Student: The target is a putative lactoylglutathione lyase from Bdellovibrio.

Target sequence: MSLLITSITINTSHLQGMLGFYRIIGFQFTASKVDKGSEVHRAVHNGVEFSLYSIQNPQRSQIPSLQLGFQITDLEKTVQELVKIPGAMCILDPTDMPDGKKAIVLDPDGHSIELCEL

Starting binder: SEAQEKLVERISNRIVLFFKRDFGEDAEIEYKIEYDEEEKVYHVYIKVYKDGEVYSVEQSFDLPFYLN

Backbone model:
């Protein structure tokens, strides 16, 4: 028996910014409505579902603790595009690490997103 | 502001942990946070000491108000 991650869902009040951010990373979203007028945007990549669920008026007093990592091509260009998204911010510019070039960017919700170059 | 300083400290710690993971637990890491009043940005200076070598990184950022 093998373990697989099958889905990740993020609840966000910054839906448009989050959609833009993760589209730049490489996700292609399809919208669905759920009960009570909320909507979910779902992407499937390599059998893994990544979903953004719209919520209203969240009460948050802290930076979210979830951190995600993605392997992408052309790290410099990707980071340049990501920081154009309102609320996104690069906290570690692309730099050469022992095992490859990497960067860290905050998404519009404040999640720490680690990017590494193929 | 006090909230911005705490946020910068948390960001700096995230970067430090990232370097510690990638260079290994035996790496020694020093960091320093400075506020540039002229440019109104924070500077974080990081030095990593590993196997007799020093790796240096400087990062600057203007914190958006909604990340407080």
């Amino acid at each position: 028996m093998s373990l697989l991650i099958t889905s990740i869902t993020i609840n966000t009040s910054h839906l448009q910014g989050m959609l833009g951010f993760y589209r730049i990373i490489g996700f292609q979203f399809t919208a669905s409505k759920v009960d009570k007028g909320s909507e979910v945007h779902r992407a499937v990549h390599n059998g893994v579902e990544f979903s953004l669920y719209s919520i209203q008026n969240p009460q948050r007093s802290q930076i979210p603790s979830l951190q995600l990592g993605f392997q992408i091509t052309d790290l410099e260009k990707t980071v340049q595009e990501l920081v154009k998204i309102p609320g996104a911010m690069c906290i570690l510019d692309p730099t050469d690490m022992p095992d490859g070039k990497k960067a860290i960017v905050l998404d519009p919700d404040g999640h720490s997103i680690e990017l590494c170059e193929l | 502001s006090e909230a911005q300083e705490k946020l910068v400290e948390r960001i700096s710690n995230r970067i430090v942990l990232f370097f510690k993971r990638d260079f290994g637990e035996d790496a020694e890491i020093e960091y320093k946070i400075e506020y540039d009043e002229e440019e109104k940005v924070y500077h974080v200076y990081i030095k990593v000491y590993k196997d007799g070598e020093v790796y240096s990184v400087e990062q600057s950022f203007d914190l958006p108000f909604y990340l407080n």

Tutor: All structures and binding effects here are computed, not measured.

Student: The first round is Asp22Arg. The binder's Asp22 touches target Met97 and forms a salt bridge with Lys102, close to the like-charged Asp99. What happens?

Tutor: Predicted binding is essentially unchanged, so the starting binder remains the template, the best design so far. The variant docks differently, with Arg22 hydrogen-bonding to the backbone of target Asp109.

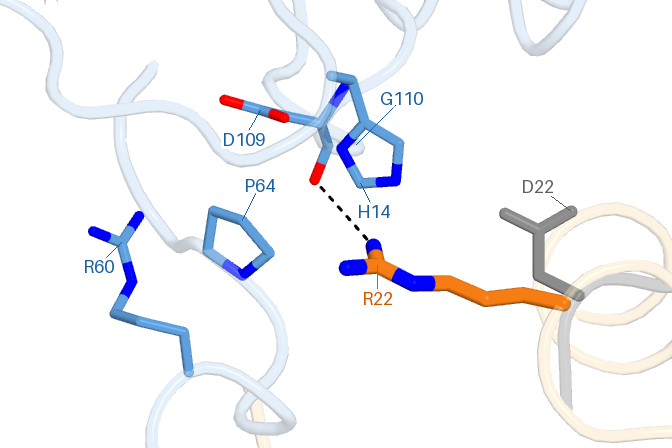
Asp22Arg in the new pose near target His14, Arg60 and Asp109, with the old side chain gray, the new one orange and target residues blue. In every panel, a dashed line is a polar contact in that particular model; the text counts only contacts that most of the models share.

Student: What about Phe18Leu with Phe19Trp? Both binder rings contact target Leu92 and Met97, and Phe18 also reaches Lys102, Ile104 and Glu114.

Tutor: Computed binding goes down sharply, and no reliable pose emerges. The patch may need the shape of phenylalanine, though neither replacement can be blamed alone.

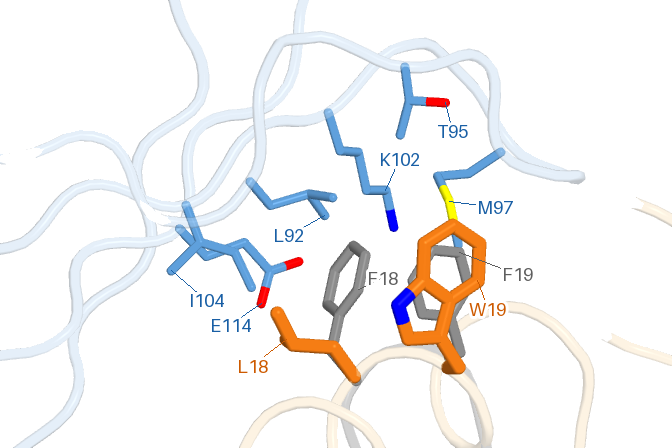
Phe18Leu and Phe19Trp overlaid on the earlier pose, with target Leu92, Met97 and Ile104.

Student: Does Asp22Gln matter? It removes the charge that pairs with target Lys102.

Tutor: The calculation has no real preference. The binder again sits differently, with Gln22 grazing target His14 and Arg60, so this says little about the salt bridge itself.

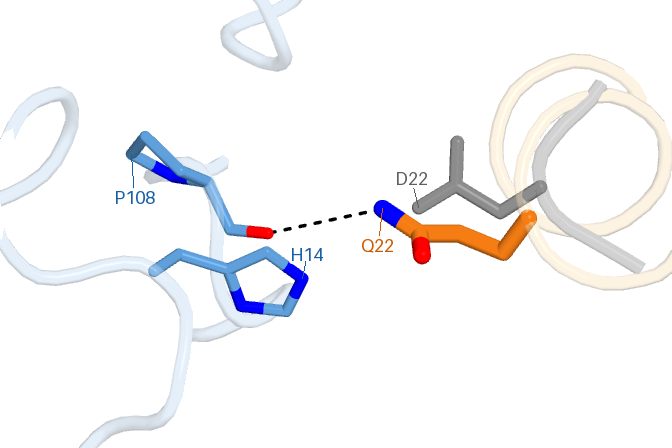
Asp22Gln in the new pose, with target His14 and Pro108.

Student: And Arg10Lys, where the binder's helix rests against target Ile63?

Tutor: Predicted binding stays about level. Although the charge is conserved, the pose changes, and Lys10 only brushes target Asp93.

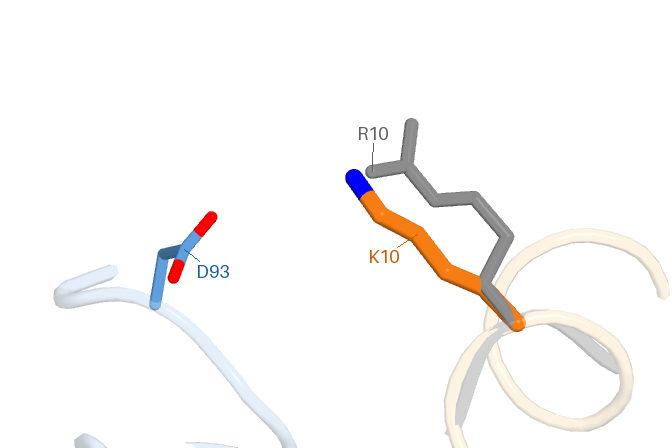
Arg10Lys in the new pose, with target Asp93.

Student: Next come Ile15Val and Leu67Gln. In the helix, Ile15 lightly touches target Ile91 and Leu92; in a loop, Leu67 skims target Met89, Leu106 and Gly110.

Tutor: Expected affinity hardly moves, and the template stays. Val15 packs against target Ile91 and Leu92, Gln67 makes no lasting contact, and binder Tyr66 leaves target Gly87. Small gains and losses may cancel.

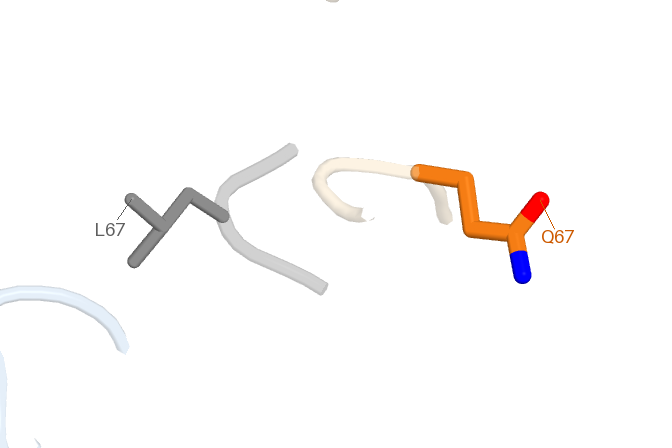
Leu67Gln in the new pose, with no target residue close enough to draw.

Student: How do Leu7Met and Phe18Glu fare? Leu7 lies against target Ile63, and Phe18 against the patch around target Leu92, Met97 and Ile104.

Tutor: The pair is predicted to impair binding and yields no dependable pose. A carboxylate on that greasy patch, beside target Glu114, is a plausible cause, but it isn't tested alone.

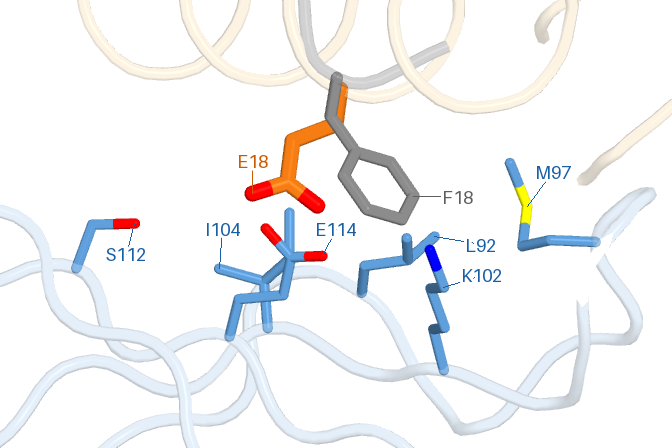
Phe18Glu overlaid on the earlier pose, with target Leu92, Met97, Ile104 and Glu114.

Student: What does Phe19Gln do by itself, replacing a ring that covers target Leu92 and Met97?

Tutor: Predicted binding is reduced, and the binder's placement becomes uncertain. A polar amide is probably a poor partner for those hydrophobic side chains.

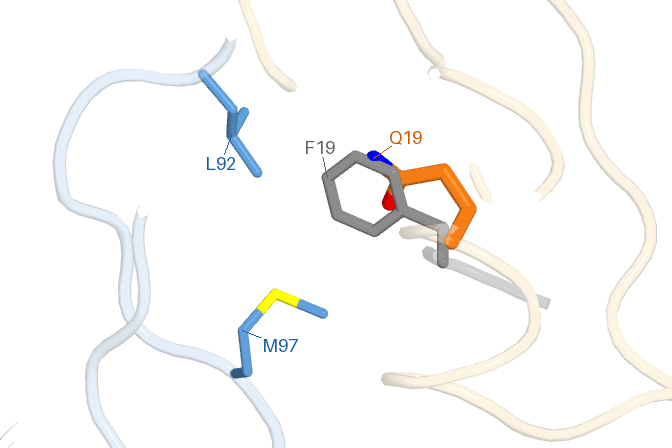
Phe19Gln overlaid on the earlier pose, with target Leu92 and Met97.

Student: In the binder's third strand, Val57 just reaches target Leu92 and Thr95. What about Val57Phe?

Tutor: Computed binding is much the same, so the starting binder is still the template. The ring only grazes target Thr95, Asp96 and Met97, apparently adding bulk without a snug fit.

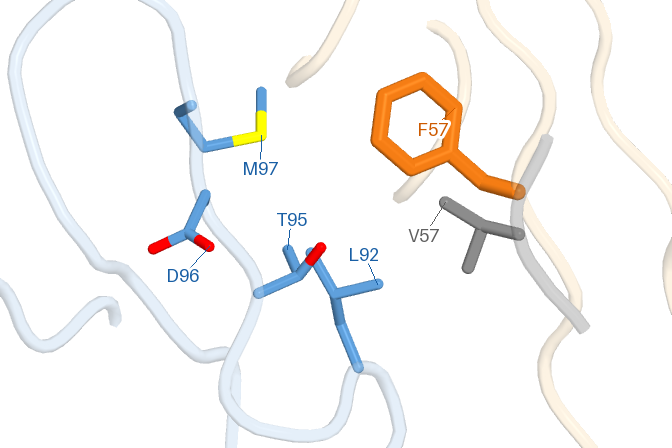
Val57Phe, with target Leu92, Thr95, Asp96 and Met97.

Student: Asp22Glu lengthens the acid that meets target Met97 and Lys102. What follows?

Tutor: Predicted binding is improved, and this becomes the template. Glu22 keeps the salt bridge and the Met97 contact and now also packs against Lys102, while binder Arg14 gains packing with target Ser112. The extra methylene probably seats the acid better, despite the target's nearby Asp99 and Glu114.

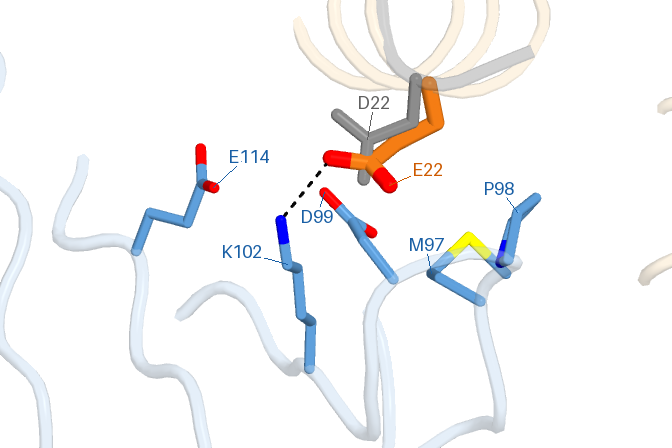
Asp22Glu, with target Met97, Asp99, Lys102 and Glu114.

Student: Then Phe61Tyr, in the third strand, where the ring lies on target Met89 and Ile91?

Tutor: Computed binding goes up, and Tyr61 joins the template. It keeps both contacts and hydrogen-bonds to the backbone of Ile91, so the hydroxyl likely anchors a ring that already fits. Binder Tyr55 also gains contacts with target Thr95 and Met97, while binder Gln59 loses its packing against Ile91.

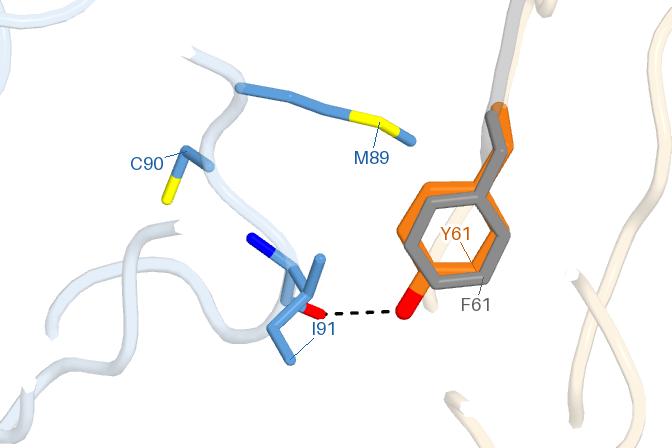
Phe61Tyr, with target Met89, Cys90 and Ile91.

Student: This round combines Glu22Gln and Gln59Leu. Glu22 pairs with target Lys102, while Gln59 touches target Leu92 and hydrogen-bonds to Asp93 and the backbone at Ile91 and Asp93.

Tutor: Together they are strongly disfavored by the calculation. The binder docks differently, with Gln22 skimming target His14 and Pro108, and Leu59 against target Gln67. Losing both polar anchors may explain it, but their shares can't be separated.

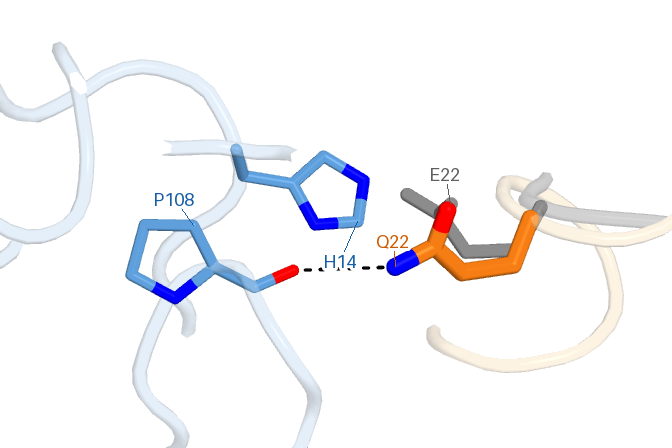
Glu22Gln in the new pose, with target His14 and Pro108.

Student: What of Glu9Gln with Ser12Val? Neither helix residue has a steady contact with the target.

Tutor: The pair is expected to enhance affinity, and both enter the template. Neither new residue holds a contact either. Elsewhere, binder Ile15 and Phe19 gain packing with target Ile91 and Leu92 respectively, and Tyr55 loses its hydrogen bond to target Thr95. The helix may settle differently, but direct contacts don't explain the gain.

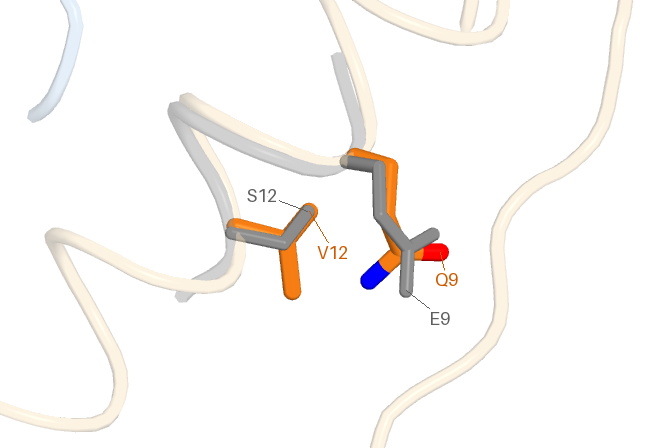
Glu9Gln and Ser12Val, with no target residue close enough to draw.

Student: Binder Tyr55 now has no stable target contact. How does Tyr55Val do?

Tutor: Predicted binding is greatly reduced. The pose changes, putting Val55 against target Ser61, Gln62 and Ile63. The tyrosine might support the binder's own structure, though its target contacts offer no explanation.

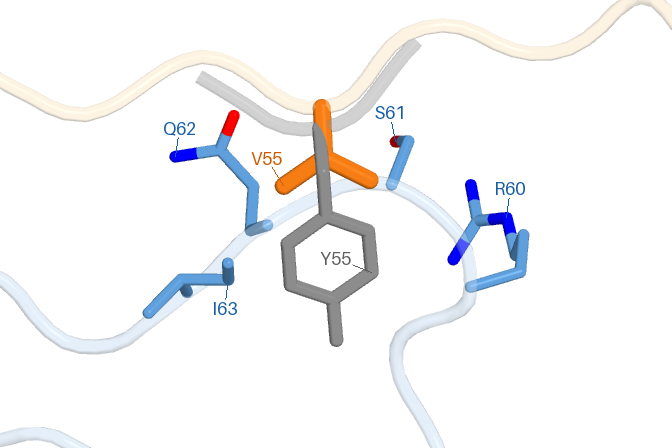
Tyr55Val in the new pose, with target Arg60, Ser61, Gln62 and Ile63.

Student: And Glu22Asn, at the position that packs against target Met97 and pairs with Lys102?

Tutor: Computed binding goes down steeply. Asn22 finds no steady partner and the pose shifts, costing binder Gln59 a hydrogen bond to target Asp93 and binder Leu63 its contact with target Met89. Asparagine probably lacks the reach and charge that let glutamate hold this pose.

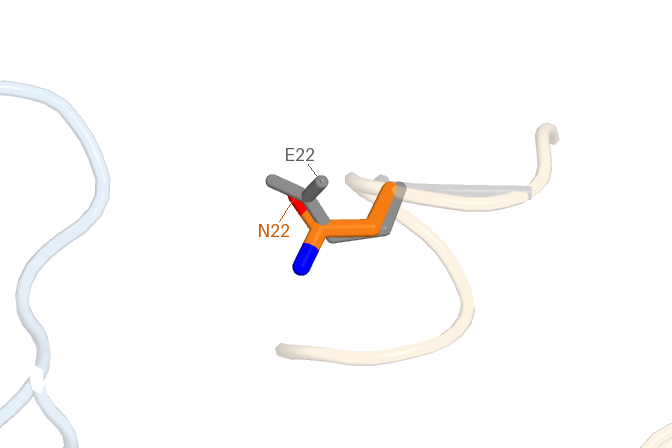
Glu22Asn in the new pose, with no target residue close enough to draw.

Student: Binder Arg14 hydrogen-bonds to target Gln67 and Ser112 and forms a salt bridge with Glu114. What does Arg14Ile do?

Tutor: It leaves predicted binding about where it was, so the template keeps arginine. Ile14 nestles against target Ile91, Ile104 and Ser112, and binder Arg10 gains a hydrogen bond to the backbone of target Gly110. These contacts seem to offset the lost polar ones.

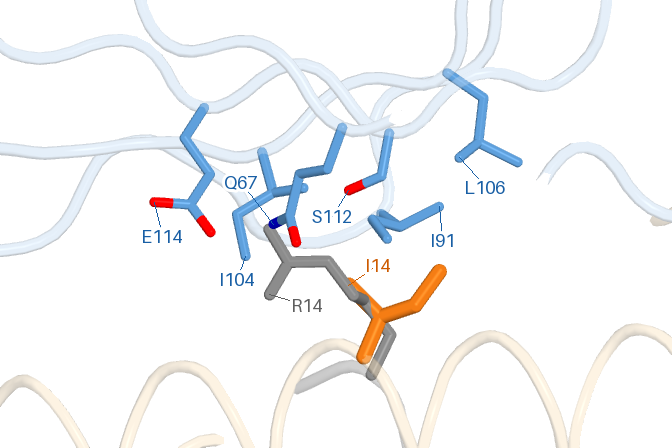
Arg14Ile, with target Gln67, Ile91, Ile104, Ser112 and Glu114.

Student: What about Tyr61Trp? The tyrosine rests on target Met89 and Ile91 and hydrogen-bonds to the latter's backbone.

Tutor: It is expected to reduce affinity substantially. The binder takes another pose, with Trp61 against target Ile104. The larger ring probably cannot fit where phenylalanine and tyrosine do, and it lacks the hydroxyl.

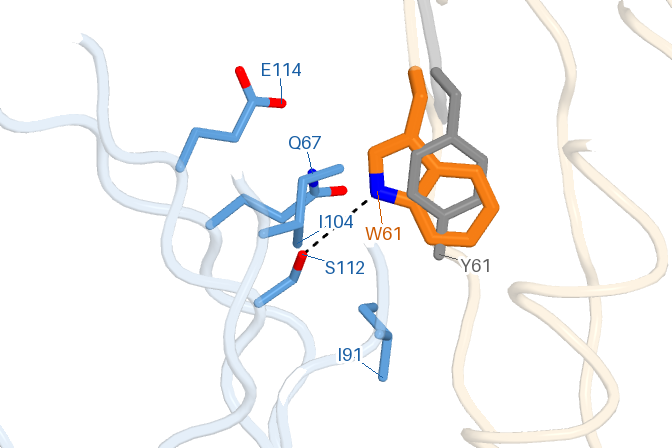
Tyr61Trp in the new pose, with target Gln67, Ile91 and Ile104.

Student: Which design ranks highest overall?

Tutor: The template carrying Glu9Gln, Ser12Val, Asp22Glu and Phe61Tyr, whose predicted binding is far better than the starting binder's.

Its sequence: SEAQEKLVQRIVNRIVLFFKREFGEDAEIEYKIEYDEEEKVYHVYIKVYKDGEVYSVEQSYDLPFYLN

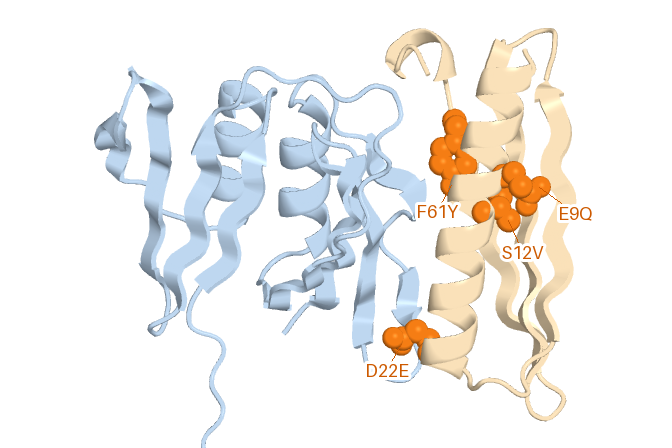
The final complex, with the target pale blue, the binder pale orange and side chains that differ from the start as orange spheres.

Student: So what does this target want from a binder?

Tutor: The predictions favor hydrophobic cover for the target's strand residues Met89, Ile91, Leu92, Met97 and Ile104. The binder's helix supplies Phe18 and Phe19, flanked by Ile11, Ile15 and Phe23, with Leu63 contributing from a loop.

Around that core they favor polar anchors: glutamate at binder position 22 for target Lys102, and tyrosine at 61 for the backbone of target Ile91. The modelled interface also pairs binder Gln59 with target Asp93, and binder Arg21 with target Glu114. Binder position 14 accepts arginine or isoleucine. Gln9 and Val12 are favored as a pair, and Tyr55 is worth keeping, although none steadily touches the target.

The predictions argue against glutamine at binder position 19, asparagine at 22, valine at 55 and tryptophan at 61. Replacing Phe18 or Gln59 also looks risky, though that evidence comes only from paired replacements.